A loop proline on the protein component of ribonuclease P from Alphaproteobacteria lies at the heart of the site examined here, where two loops of a 116-residue nanobody (VHH) converge on it. All structures and outcomes below are computed rather than measured, and each change in binding reflects how a structure prediction model rates that variant's interface.

Target sequence: MKASMKTRKDFLAAARAEKWVGPVMLVQQRDREDANPKVRVGFTASKKVGNAVARNRAKRRLRALSAELLEGSAQPGCDYVWIAKRGTVKAPYWKLRRDGTRALQHLTKACRADKLPAGSTA

Starting nanobody: EVQLQASGGGLVQAGGSLRLSCAASRSISNPRIVGWYRQAPGKQRELVASITRRGTTYYPDSVKGRFAISRDNAENTVYLQMNSLKPEDTAVYYCNTARYRNRDFWGQGTQVTVSS

Here is the predicted structure of the unmutated complex.
């Protein structure tokens, strides 16, 4: 299940966690280690992205992308922050999907490494 | 074909206790989070307890203080101790790795019925 991240504390914690940086976005993934399997999602766009209209457009595009990609890729108990870059505003959507897909592939590998089992048995 | 098997349900009077078990097949990876969920007729499935590999636990307010989840990593088994049961706890109980796909793999679950 996905919910919105609300607090500055949670965004700061995600900023210290695992990340992937691409040409048109940055994605952060924090394992909360709180046992709650809920997935939370946040979106940010700084003034470097542009004015309020540009920032709102970038966030709207990232929300759509997040809804598309996290359904099959989200890891339980994690916070995901999608961070706009200047290119998020106007890049063709296929570039957003490319970056988002690469980000989640990378971040899922990092999360799986923490989850390695004690062992597989037959 | 990864499956968690829930067992231990039954009929119990209000105020009573039950202990549910969740056994994983020997081929299951040790999942990062295992959760107990329940679904009453006409209601959505809801989380009632979860536990991480390190033993950290989470409970929603509706069961906090009454339910206790535990994990035996050597046995690859997760337990749910349910105390002070109420009629509103009546549901089918499931255990699951909390991983999400378009089709959830939930298995059979175990019926818990609490009579007044």
């Amino acid at each position: 299940m996905k919910a919105s991240m609300k607090t500055r504390k949670d965004f700061l914690a995600a900023a210290r966690a695992e990340k992937w940086v691409g040409p048109v976005m940055l994605v952060q993934q924090r394992d909360r280690e709180d046992a709650n399997p809920k997935v939370r999602v946040g979106f940010t766009a700084s003034k470097k992205v542009g004015n309020a209209v540009a920032r709102n457009r970038a966030k709207r595009r990232l929300r759509a992308l997040s809804a598309e990609l996290l359904e099959g890729s989200a890891q339980p108990g994690c916070d995901y922050v999608w961070i706009a870059k200047r290119g998020t505003v106007k890049a063709p959507y296929w570039k957003l999907r490319r970056d988002g897909t690469r980000a989640l592939q990378h971040l899922t590998k990092a999360c799986r490494a923490d989850k390695l089992p004690a062992g597989s048995t037959a | 074909e990864v499956q968690l098997q829930a067992s231990g349900g039954g009929l119990v009077q209000a105020g009573g206790s039950l202990r549910l078990s969740c056994a994983a097949s020997r081929s299951i990876s040790n999942p990062r989070i295992v959760g107990w969920y329940r679904q009453a007729p006409g209601k959505q499935r809801e989380l009632v307890a979860s536990i991480t590999r390190r033993g950290t636990t989470y409970y929603p307010d509706s069961v906090k203080g009454r339910f206790a989840i535990s994990r035996d990593n050597a046995e690859n088994t997760v337990y749910l101790q349910m105390n002070s049961l109420k009629p509103e706890d009546t549901a089918v109980y499931y255990c699951n790795t909390a991983r999400y796909r378009n089709r959830d793999f939930w298995g059979q679950g175990t019926q818990v019925t609490v009579s007044s």

Residues are numbered sequentially along each chain, not by an antibody convention. The proline is target P76, and the rest of the site includes the acidic target residues D31, E33 and D34 and the loop that continues through A35, N36 and P37. In the starting model, nanobody R32 in CDR1 forms a salt bridge with target D31, hydrogen bonds to the backbone of P76 and rests against C111. Nanobody I33 also contacts target P76, while A98 in CDR3 touches both prolines and framework L47 touches P37.

CDR2 follows the target's acidic loop. Nanobody S50 hydrogen bonds to the backbone of target A35, and R54 pairs with E33. Nanobody T52, T56 and Y58 lie against target A35, D34, and both A35 and N36, respectively. Nanobody R53 bonds to the backbone of target K115, and Y100 meets target E71. Each candidate carries one nanobody mutation and is compared with the parent sequence, the best design up to that point.

R32Y, in CDR1, is disfavored by the calculation. The tyrosine hydrogen bonds to target D31 and lies against it, but the salt bridge, the bond to the P76 backbone and the C111 contact are gone. The nanobody shifts, and its I33 and Y100 lose hold of target P76 and E71. A neutral ring apparently cannot replace a flexible, charged side chain that reaches several partners at once.

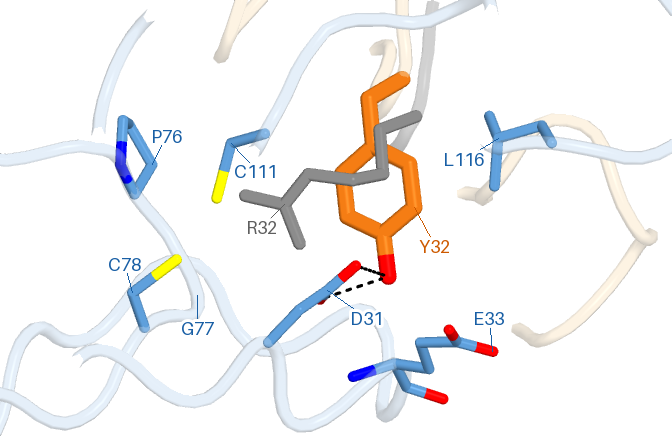
R32Y near target D31, P76 and C111, with the old side chain in gray, the new one in orange and target residues in blue. Throughout, dashed lines are the polar contacts of just the one model drawn; some don't hold up in repeat predictions, and the text doesn't count them.

Y100P, in CDR3, leaves the predicted binding essentially unchanged. The tyrosine's contact with target E71 is exchanged for a proline contact with A74. Either the two are of similar worth or neither matters much, and the parent sequence is retained.

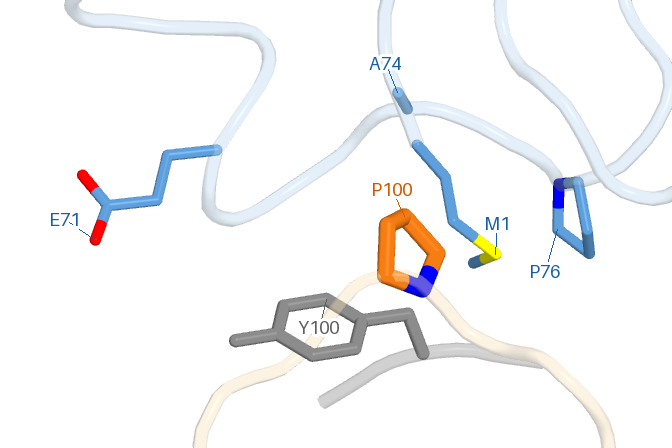
Y100P with target E71, A74 and P76.

The calculation strongly disfavors I33S in CDR1. Isoleucine sits against the ring of target P76, whereas serine only grazes D114 in a model where the nanobody docks differently. Proline offers a nonpolar surface that a small hydroxyl side chain covers poorly, so the loss of this hydrophobic contact probably destabilizes the original arrangement.

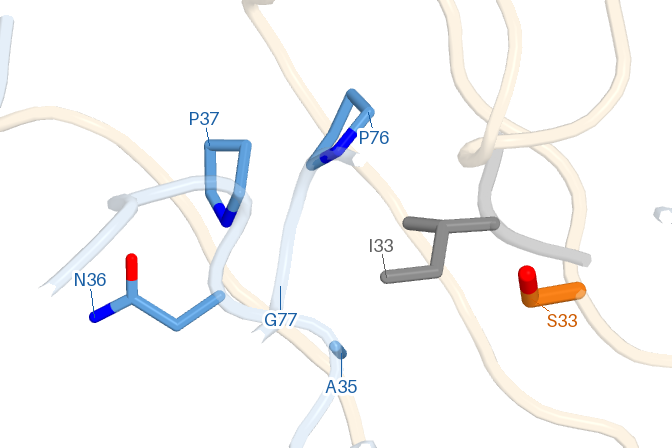
I33S with target A35, P37 and P76.

For R99G in CDR3, the calculation shows no preference. The arginine makes only marginal contact with target P76, and the glycine is similarly peripheral to Q75 and P76 after a shift in the pose. The long side chain seems to contribute little in this parent sequence.

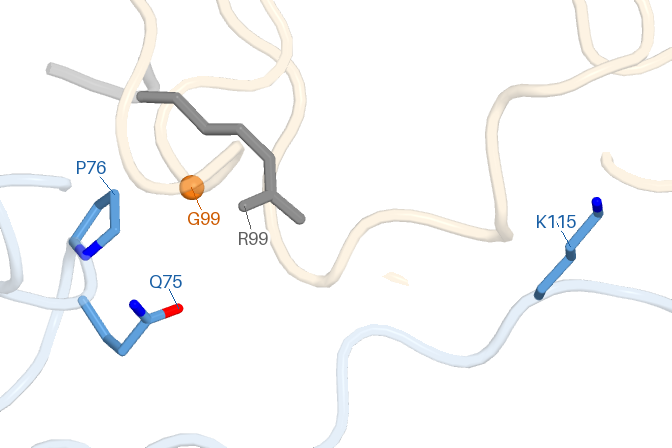
R99G beside target Q75 and P76.

R32Q is disfavored relative to the parent sequence. Glutamine keeps none of the arginine's interactions with target D31, P76 or C111 and finds no stable partner of its own. The nanobody moves, bringing its I33 against target A35, but that does not compensate. Together with the tyrosine result, this suggests that hydrogen-bonding ability alone is insufficient at position 32 and that the charge and reach of arginine matter.

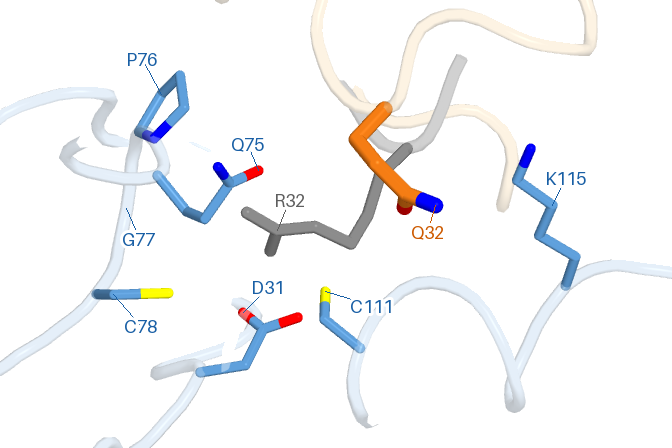
R32Q with target D31, P76 and C111.

Y58S, in CDR2, is neither favored nor disfavored. The aromatic ring lies on target A35 and N36, while the serine just brushes D34 and A35. Removing so much side chain at no evident cost implies that this contact is dispensable, although the mutation brings no gain and is not kept.

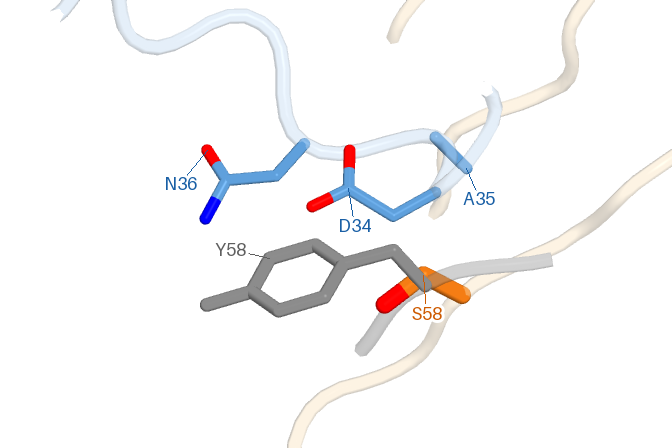
Y58S alongside target D34, A35 and N36.

The calculation is indifferent to N30H in CDR1. Neither asparagine nor histidine makes a persistent contact with the target. The pose shifts and nanobody Y100 leaves target E71, a further indication that this CDR3 contact carries little weight.

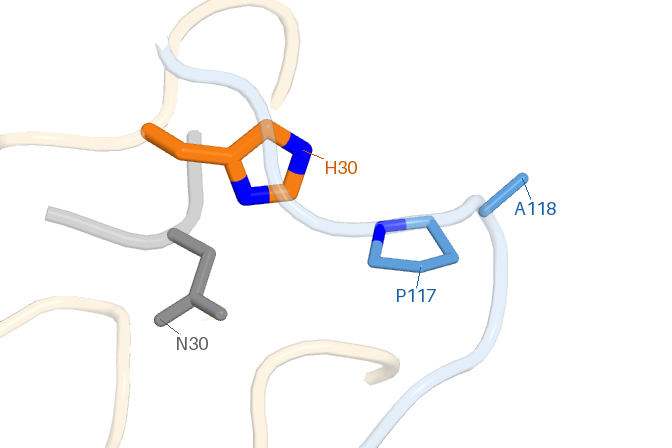
N30H with target P117 and A118.

With R54S in CDR2, predicted binding stays about level. The salt bridge to target E33 disappears and the serine has no lasting partner, while neighboring nanobody R53 gains a hydrogen bond to the backbone of target R112. The new bond may offset the loss, or the salt bridge may be worth little, as is common for ion pairs exposed to water. In either case this arginine is more readily replaced than nanobody R32.

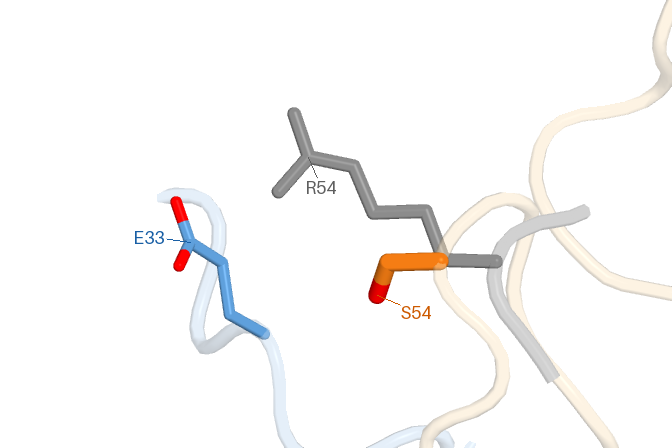
R54S and target E33.

S29T, in CDR1, makes no appreciable difference to the calculation. The mutation adds a methyl group at a position that does not engage the target with either residue. Nanobody Y100 again loses its contact with target E71 without a penalty, and the starting design remains the parent sequence.

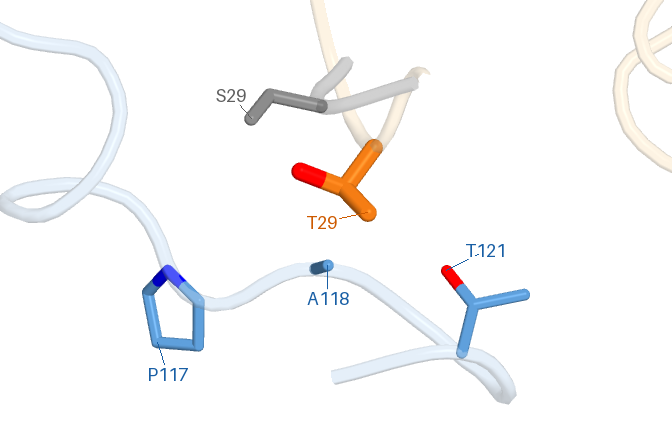
S29T with target P117, A118 and T121.

S50M, in CDR2, is heavily disfavored by the calculation. The serine hydrogen bonds to the backbone of target A35, but with methionine the model cannot place the nanobody reliably, so no new contacts can be described. A plausible reading is that a longer side chain lacking the hydroxyl both forfeits that bond and crowds the target loop.

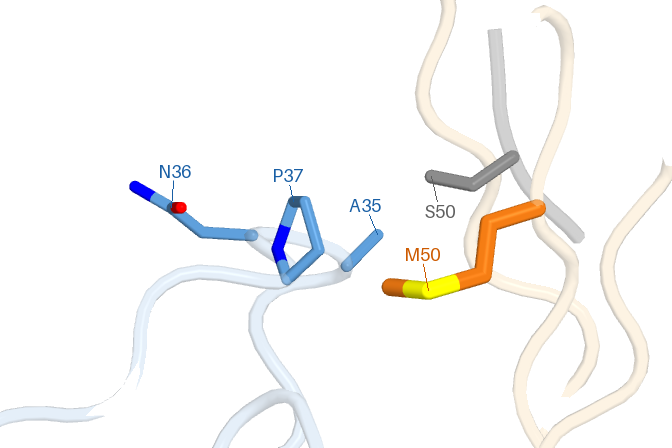
S50M with target A35, N36 and P37.

A98I, in CDR3, rates about the same as the parent sequence. Isoleucine contacts target P37 and P76, just as alanine does. In the shifted pose, nanobody R99 bonds to the backbone of target G72 and leans on P76, and nanobody N102 bonds to target Q75, while the contact between nanobody Y100 and target E71 is lost. The position evidently accepts a larger nonpolar group, but the added interactions yield no net benefit.

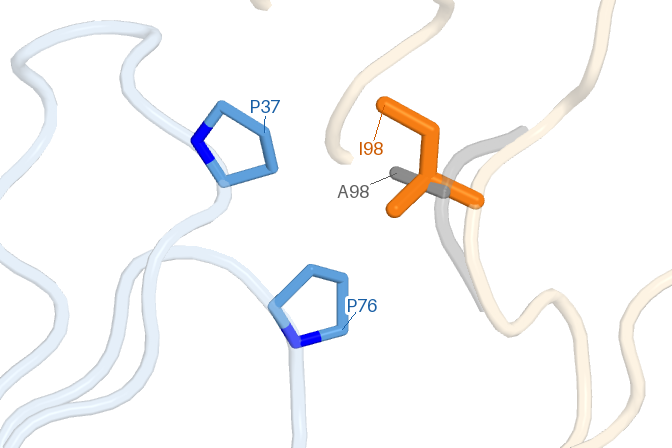
A98I with target P37 and P76.

The calculation favors I33L in CDR1. Where isoleucine touches only target P76, leucine reaches A35, P37 and P76 together. The pose adjusts, with nanobody T52 gaining a contact to target E33 and nanobody Y100 releasing target E71. Leucine has the same size as isoleucine but branches one carbon farther from the backbone, which may let it bridge the nonpolar surfaces of the two target loops. Given the serine result, both hydrophobicity and shape appear to count here. This candidate becomes the parent sequence.

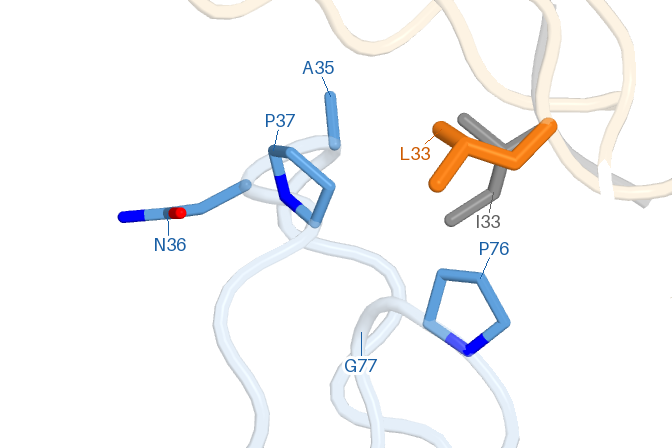
I33L among target A35, P37 and P76.

On this background, N30L in CDR1 is disfavored. Like the asparagine it replaces, the leucine has no consistent contact with the target, so the interface does not explain the decline. Histidine was tolerated here in the earlier parent, and an effect of a fully nonpolar residue on the CDR1 conformation is possible but unconfirmed.

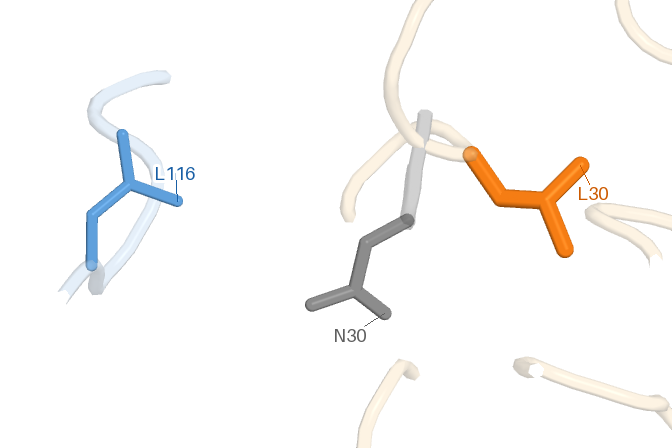
N30L and target L116.

R99P, in CDR3, draws no clear preference from the calculation. In the current parent sequence the arginine hydrogen bonds to the backbone of target G72 and lies along Q75 and P76. Proline gives up all of these interactions, and the nanobody shifts. As with glycine at this position, the outcome suggests that the arginine is not essential, even when it appears well engaged.

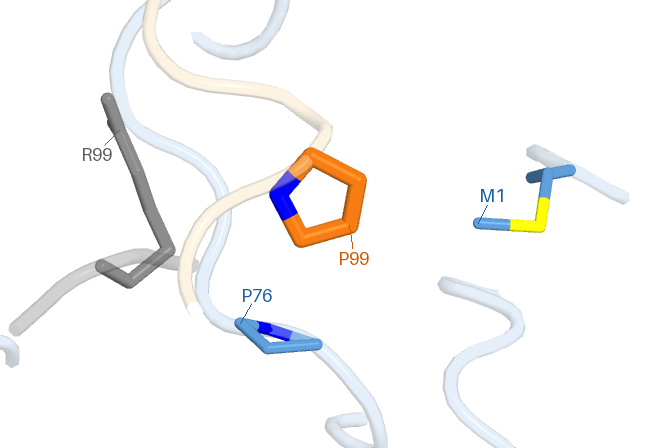
R99P near target M1 and P76, with the previous nanobody superimposed on the new pose.

T56D, in CDR2, is disfavored by the calculation. Threonine rests on target D34, whereas aspartate has only glancing contact with E33 and A35. Nanobody T52 also loses target E33, and a new contact between nanobody R32 and target A113 does not make up the difference. The likely cause is repulsion, since the mutation places a carboxylate beside the acidic target pair E33 and D34.

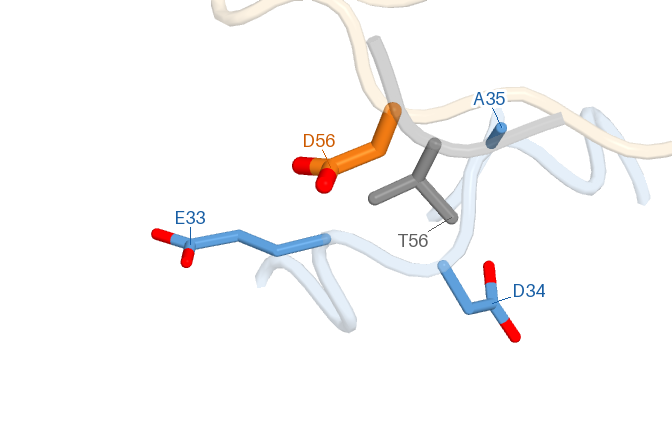
T56D next to target E33, D34 and A35.

The calculation also disfavors S50R in CDR2. Arginine keeps a hydrogen bond to the backbone of target A35 and adds contacts with A35 and P37, but the nanobody is displaced. Its T52 and T56 gain hydrogen bonds to target E33, while its R54 trades the salt bridge with that residue for simple contact. Nanobody L47 leaves target P37, and nanobody Y58 leaves target A35. Both long side chains tried at position 50 thus fare worse than serine, which points to limited room there even when the backbone bond survives.

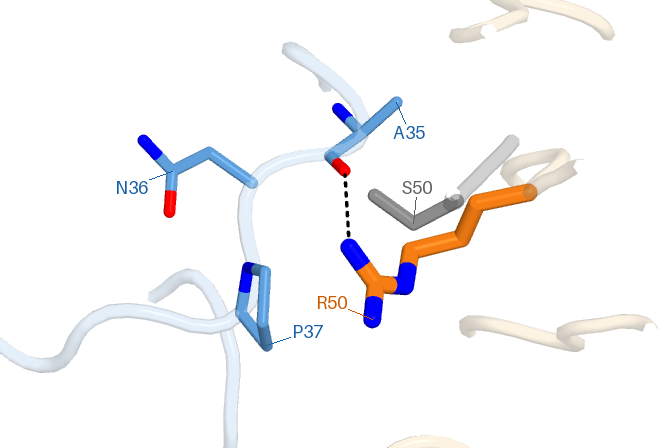
S50R against target A35, N36 and P37.

T52N, in CDR2, is favored by the calculation. Threonine contacts target E33 and A35, while asparagine touches only A35, and nanobody T56 now reaches that alanine as well. No new hydrogen bond accounts for the improvement. Removing the branch next to the backbone may let CDR2 settle more closely around target A35, although the contacts give only limited support for this. The mutation is carried forward.

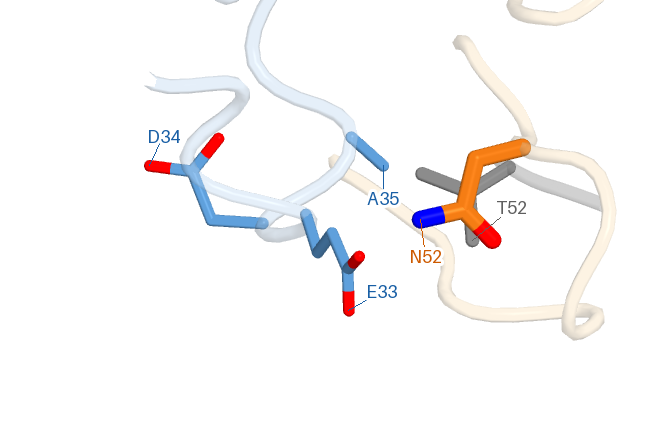
T52N with target E33, D34 and A35.

The best design overall is I33L/T52N, which is predicted to bind better than the starting nanobody and has a confidently modelled interface.

Final nanobody: EVQLQASGGGLVQAGGSLRLSCAASRSISNPRLVGWYRQAPGKQRELVASINRRGTTYYPDSVKGRFAISRDNAENTVYLQMNSLKPEDTAVYYCNTARYRNRDFWGQGTQVTVSS

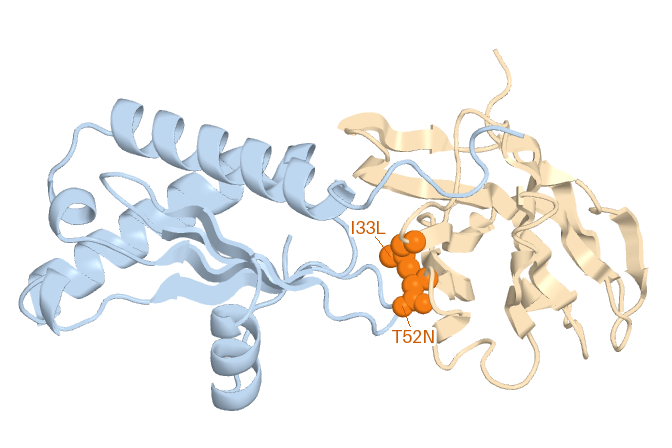
The final complex, with the target in pale blue, the nanobody in pale orange and the mutated L33 and N52 side chains as orange spheres.

For this target, the predictions favor a binder that covers the nonpolar patch formed by A35, P37 and P76 and secures it with polar interactions at the edges. Three nanobody positions appear to carry the interface. Position 32 does best with arginine, which pairs with target D31 and bonds to the P76 backbone. Position 33 calls for an aliphatic side chain, with leucine spanning the patch better than isoleucine. Position 50 suits a small serine bonded to the backbone of target A35, and nearby, asparagine is preferred to threonine at position 52. Nanobody positions 29, 54, 58, 98, 99 and 100 tolerate the substitutions tried without benefiting from them. The predictions argue against neutral replacements for nanobody R32, a small polar residue at 33, long side chains at 50, a negative charge at 56 facing the target's acidic loop and, for reasons that remain unclear, leucine at 30.